The target is a bacterial protein of the DUF4286 family. Its site combines a helical surface, the neighbouring strands and a few loops, with nonpolar side chains interspersed among charged ones. Its partner here is a helical minibinder of 77 residues.

Target sequence: MYYIIYKDKLREGKSMEDFKNWLREYMPIQKEWGAKDFDVYKPLYGESNVFYVKYTVESLDKWKKGLESEMGRRLIEAINRLIDVAHVEVEVMEKIDMSGIELDQGI

Starting binder: MEELLDEMSEEEYKEFFADNFDILGPILEMGEDWLDDLTPEELKKFIKKLERKKIKNKGKYDKVLNRAIEILKEKLQ

Folding the sequences together gives this model.
Amino acid sequence: MYYIIYKDKLREGKSMEDFKNWLREYMPIQKEWGAKDFDVYKPLYGESNVFYVKYTVESLDKWKKGLESEMGRRLIEAINRLIDVAHVEVEVMEKIDMSGIELDQGI
Amino acid sequence: MEELLDEMSEEEYKEFFADNFDILGPILEMGEDWLDDLTPEELKKFIKKLERKKIKNKGKYDKVLNRAIEILKEKLQ
Repeated sequence: MYYIIYKDKLREGKSMEDFKNWLREYMPIQKEWGAKDFDVYKPLYGESNVFYVKYTVESLDKWKKGLESEMGRRLIEAINRLIDVAHVEVEVMEKIDMSGIELDQGI
Repeated sequence: MEELLDEMSEEEYKEFFADNFDILGPILEMGEDWLDDLTPEELKKFIKKLERKKIKNKGKYDKVLNRAIEILKEKLQ
């Protein structure tokens, strides 16, 4: 499993509802590209109109090929109208195995 | 822009994708109608980001990045 986190900033005049509508429209195709889960976070402190989108994906290659497809191009054009493309930051990550470390270690 | 991306070998494109994941969406759609919706300030900010990416990539992808900057500068006029 890979984890892709986008830090996005809404353009002036755009809202989280605009982003939710985009996600509703394009989530089905992202699932076909191997997206297994997503989460969206709003910072409690700091800059307004910033949010984080985390995708959990099976394959980076499938994700890349999906973005290159015709539906991927439509998805990209649509999100480019909502976010400030100059402020996008992205991290692509794998989980580190933390098995054997537990928060509740014995009474 | 599409022609320049198509000139890359599969290996070169994989490296480009990995090194520039944050700008990949805009680069794939460079020259489409969404650029007409950007303000002059938004265009200037994106040009600055692409100039920083050229430095970070040590000139490796200048053909693609220079073409993107050229397109943005044309919209700015």

Each step alters the incumbent, the highest-ranking binder so far. All structures, and all gains, losses and ties, are computed estimates rather than measurements.

The first step is F17Y/F21R/L24D/D33I. Binder F17 rests on target K64, and F21 covers target I4, Y6, V90 and V92. Binder L24 grazes target L67, as D33 does target E77 and R81. The variant ranks far lower, and the start remains the incumbent. No reliable bound arrangement emerges. Placing charges beside nonpolar surface at positions 21 and 24 is a plausible cause, but the four changes cannot be separated.

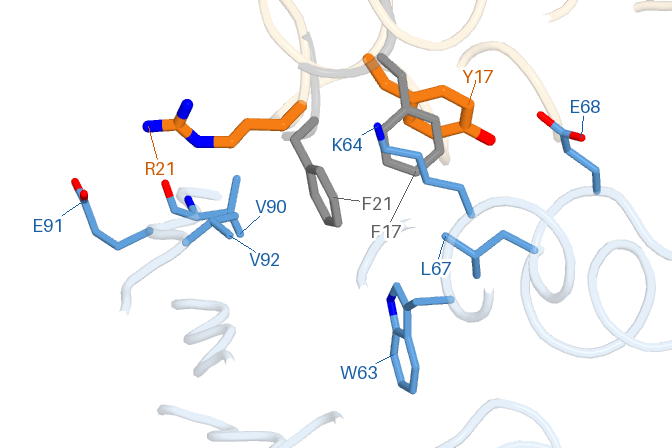
F21R and F17Y laid onto the earlier pose near target W63, K64, V90 and V92, with old side chains gray, new ones orange and target residues blue. Each close-up shows one of several predicted models, with close polar atoms joined by dashes; a bond that most other predictions lack is treated as absent in the text.

Next comes W34H/K49V. Binder W34 lies across target E77, N80, R81 and V85, while K49 touches target A86 and hydrogen-bonds to the backbone of V88. By the model, this design is far less likely to bind, and it is set aside. Its position on the target is uncertain. The smaller ring, the loss of lysine's amino group, or both may be responsible.

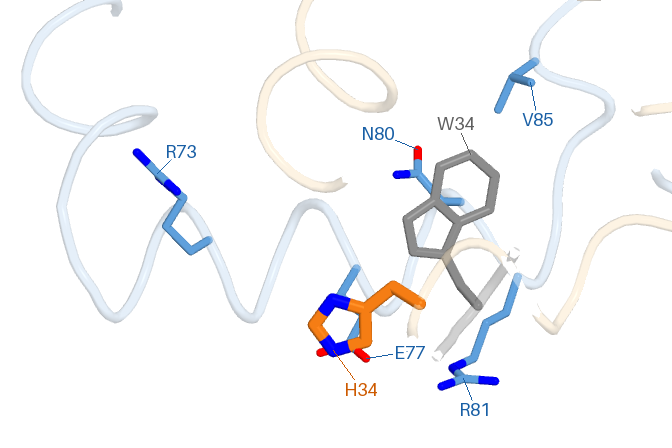
W34H laid onto the earlier pose, beside target E77, N80, R81 and V85.

E29V replaces a binder glutamate that leans on target R73 and I76, close to the negative charge of target E77. The design ranks far higher and becomes the incumbent. Valine fits against all three residues. It probably relieves the repulsion between the two acids while offering a nonpolar surface to I76 and the hydrocarbon stems of its charged neighbours.

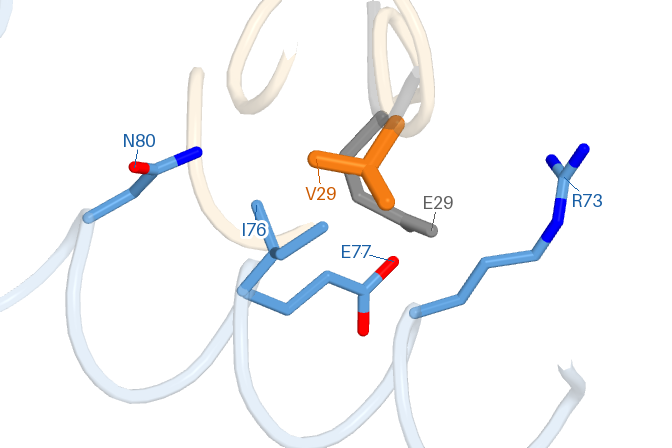
E29V among target R73, I76, E77 and N80.

D22Y alters a binder loop residue that only brushes target V88 and V90. The result ranks far lower and is dropped. There is no dependable complex to explain why, although the ring may be too bulky here, or the loop may need aspartate to hold its shape.

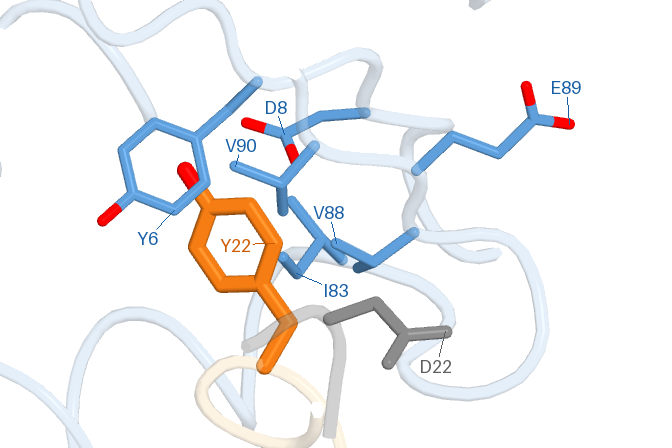
D22Y laid onto the earlier pose, near target Y6, D8, V88 and V90.

E32G removes a loop side chain that makes no lasting contact with the target. This variant is more likely to bind, by the model, and takes over as incumbent. Glycine comes just within reach of target E77, too little to account for the gain. Less negative charge near E77, or an easier turn between the binder's helices, could contribute.

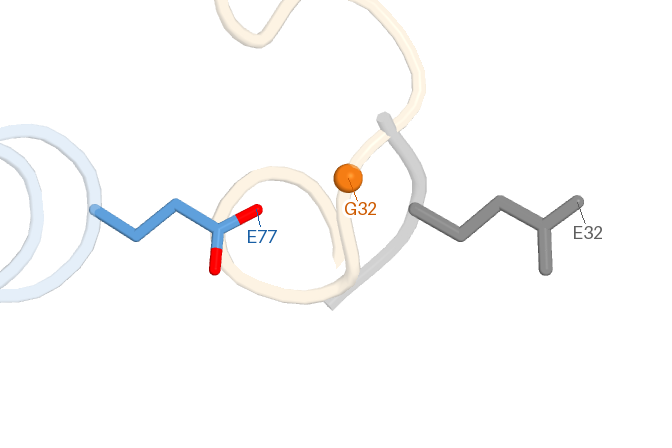
E32G beside target E77.

In L28Q/D37A, both original residues sit at the interface. Binder L28 lies against target L67 and E68 and has a backbone hydrogen bond to R73. Binder D37 has one to target R11, plus a salt bridge with R81. The pair ranks lower and is not kept. Both backbone bonds survive, and glutamine adds a hydrogen bond to the backbone of target L67, but the leucine packing and the salt bridge disappear. Either loss could explain the decline.

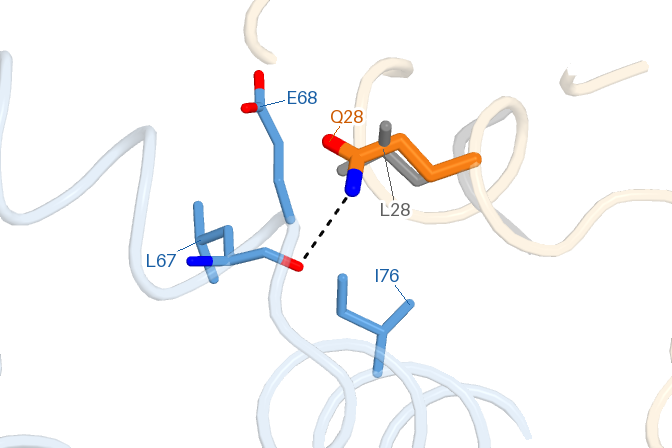
L28Q with target L67, E68 and I76.

E2K reverses a charge near the binder's amino terminus, where glutamate skims target R73. The ranking is about the same, and the incumbent stays. Lysine brings a like charge near that arginine, apparently at little cost in so peripheral a position.

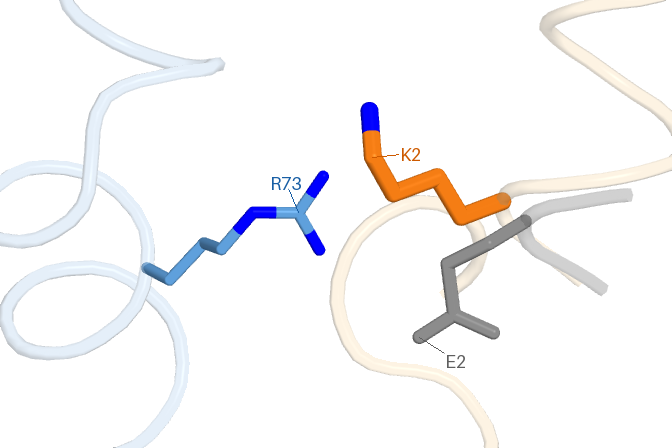
E2K near target R73.

K45F exchanges a lysine in the binder's fourth helix that forms a salt bridge with target D84 and rests on H87. The model finds the variant less likely to bind, so lysine remains. The ring contacts target A86 and H87 but cannot pair with D84, and binder E42 now lies close to that acid. The added packing seems a poor trade for the positive charge.

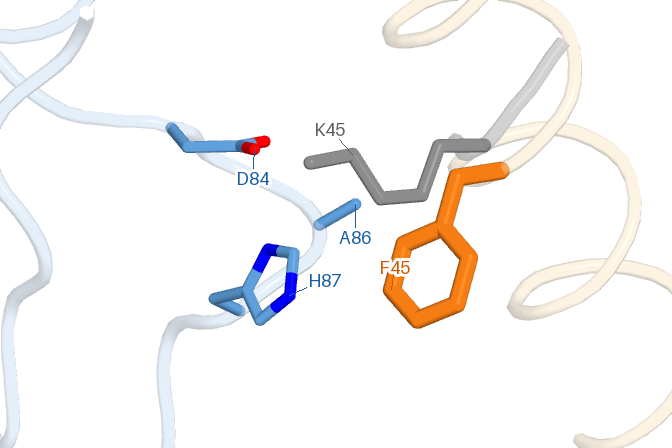
K45F with target D84, A86 and H87.

E2A shortens the binder glutamate that lightly touches target R73. It ranks about level with the incumbent and is not adopted. Alanine makes no persistent contact, which suggests that the original one contributes little.

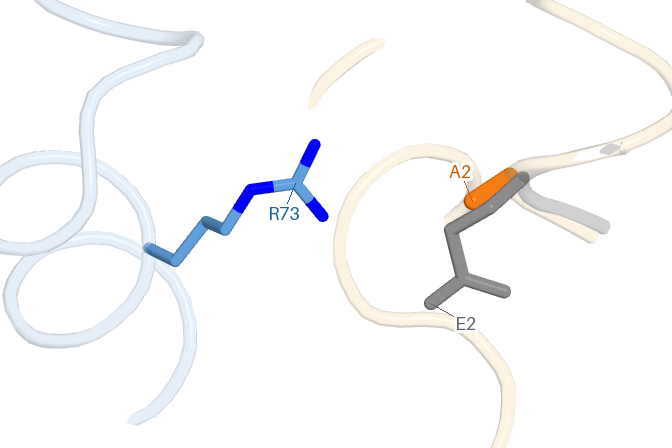
E2A near target R73.

W34M puts a flexible chain in the binder's third helix, where tryptophan spans target E77, N80, R81 and V85. The variant ranks far lower, and tryptophan is retained. Methionine reaches only N80. Hydrophobic character alone appears insufficient, since this surface seems to need the breadth of the flat indole ring. That reading also fits the earlier variant containing histidine.

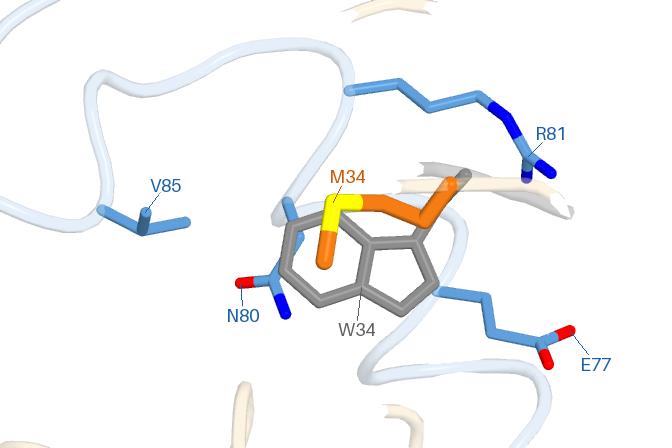
W34M against target E77, N80, R81 and V85.

F21P/K45R changes the binder phenylalanine over target I4, Y6, V90 and V92, along with the lysine that meets target D84 and H87. The design ranks higher, and both changes are carried forward. Proline touches only V90, whereas arginine preserves both of lysine's contacts. Elsewhere, binder K14 gains a salt bridge with target D61, and binder D22 settles on target V88. Binder Y13 shifts its hydrogen bond from target E68 to the backbone of K64. Proline may set the loop in a useful shape, or arginine may pair better with the acid; neither is tested alone.

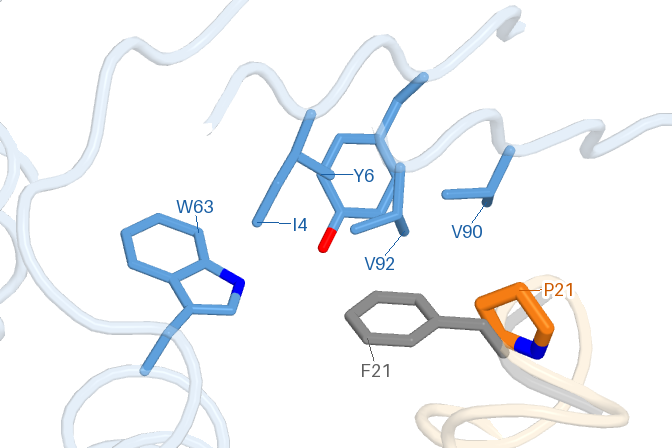
F21P near target I4, Y6, V90 and V92.

E2K is then applied to this incumbent, in which binder E2 has no regular partner on the target. By the model, binding is about as likely as before, and the change is left out. Lysine finds no partner either. The backbone hydrogen bond between binder L28 and target R73 is lost without evident penalty.

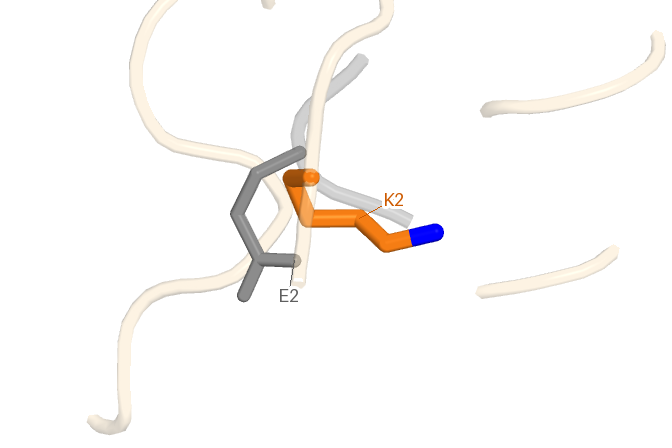
E2K, with no target residue near enough to be drawn.

F17Y/L38A adds a hydroxyl to the binder ring lying on target K64 and V92, and trims a loop leucine that grazes target R11. The rank hardly moves, so the incumbent stands. Both new residues keep the old contacts. Binder L28 leaves target I76, and binder D37 loses its salt bridge with target R81, suggesting that neither interaction is essential here.

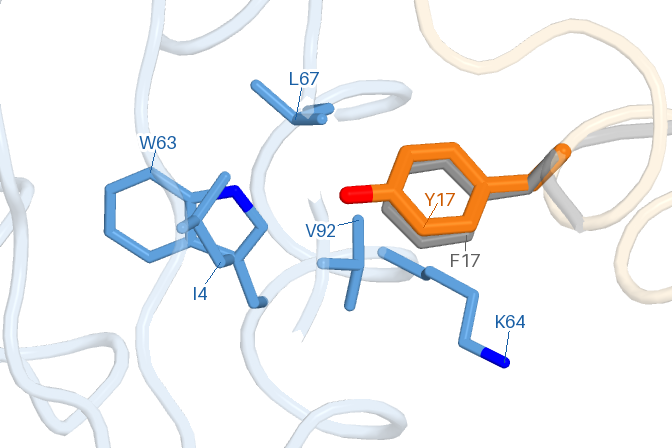
F17Y among target W63, K64, L67 and V92.

L28I moves the branch point of a binder side chain that contacts target L67, E68 and I76. The outcome is a near tie, and leucine stays. Isoleucine lies against target L67, R73 and I76 and keeps the backbone hydrogen bond to R73. Either aliphatic shape appears to serve.

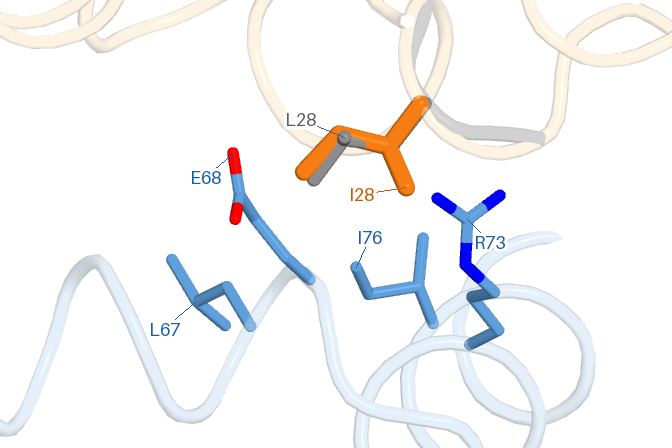
L28I with target L67, E68, R73 and I76.

The next step is E3S/Y13K/F17Y/L24Y. Binder E3 has no stable contact, while Y13 lies on target K64 and E68 and hydrogen-bonds to the K64 backbone. Binder F17 meets target K64 and V92, and L24 just reaches target L67. The combination is more likely to bind, by the model, and becomes the incumbent.

Binder Y24 now rests on target K64 and hydrogen-bonds to E68, while K13 only brushes them. Binder Y17 keeps target K64, and S3 skims target R73. Binder E10 gains a salt bridge with target K64, and binder D22 and L38 close onto target V90 and R11, respectively. Binder L28 parts from target I76, and binder K49 loses a hydrogen bond to the target A86 backbone. Y24 plausibly takes over the role of Y13, although no single change can be credited.

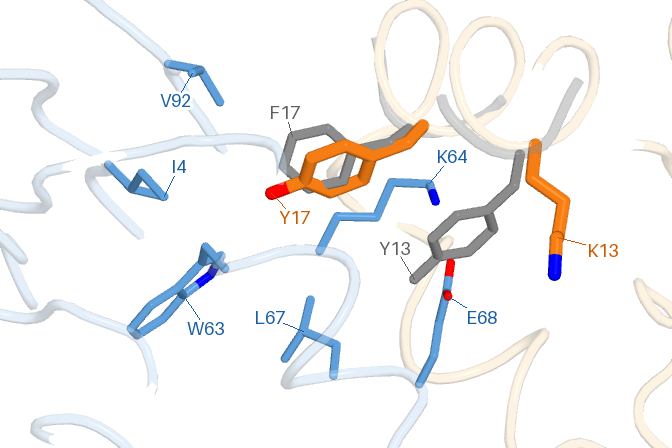
F17Y and Y13K near target K64, L67, E68 and V92.

F46Y adds a hydroxyl to the binder ring covering target V85 and A86. The variant ranks much the same and is not taken up. Tyrosine covers the same pair, though binder E42 no longer packs against target R11. The ring probably does the work in both cases.

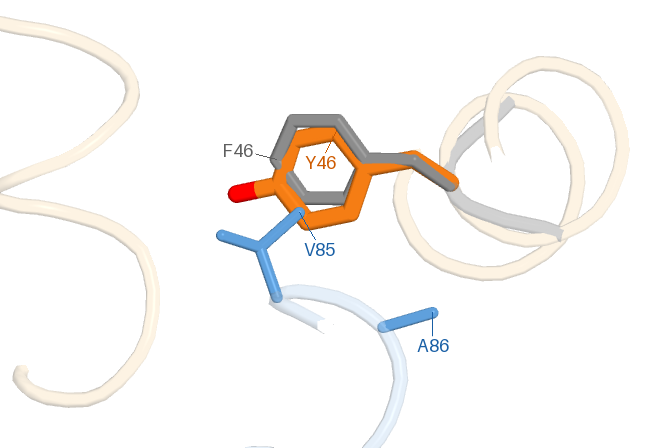
F46Y beside target V85 and A86.

The best design overall carries E3S/Y13K/F17Y/F21P/L24Y/E29V/E32G/K45R. It ranks far higher than the start, and its interface is predicted with confidence.

Final binder: MESLLDEMSEEEKKEFYADNPDIYGPILVMGGDWLDDLTPEELKRFIKKLERKKIKNKGKYDKVLNRAIEILKEKLQ

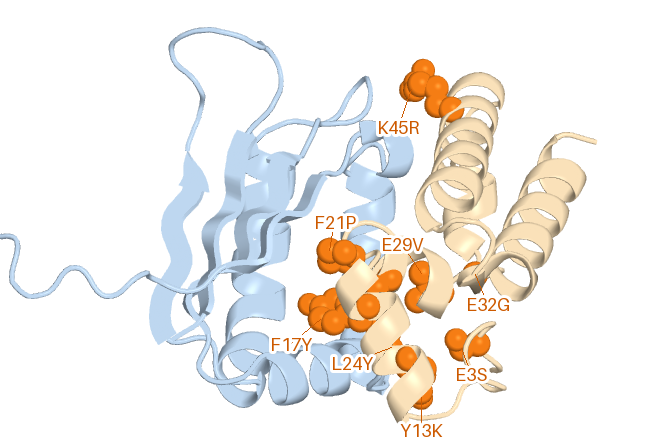
The final complex, with the target pale blue, the binder pale orange and side chains that differ from the start as orange spheres.

The predictions favor a binder that covers the target's helical surface with well-fitted nonpolar groups. The clearest preferences are tryptophan at binder position 34, across target E77, N80, R81 and V85, and valine rather than glutamate at 29. Leucine or isoleucine suits 28, phenylalanine or tyrosine suits 17 and 46, and glycine suits the loop at 32. Binder position 45 calls for a positive side chain facing target D84. Nearby, binder D37 and E42 engage target R11, and binder K49 bonds to the target backbone. Proline at 21 and tyrosine at 24 are favored only as parts of combinations.

The model disfavors an acid at 29, methionine at 34, tyrosine at 22 and phenylalanine in place of the charge at 45. Charged residues at 21 and 24, histidine at 34 and glutamine at 28 also warrant caution, though each is seen only alongside other changes.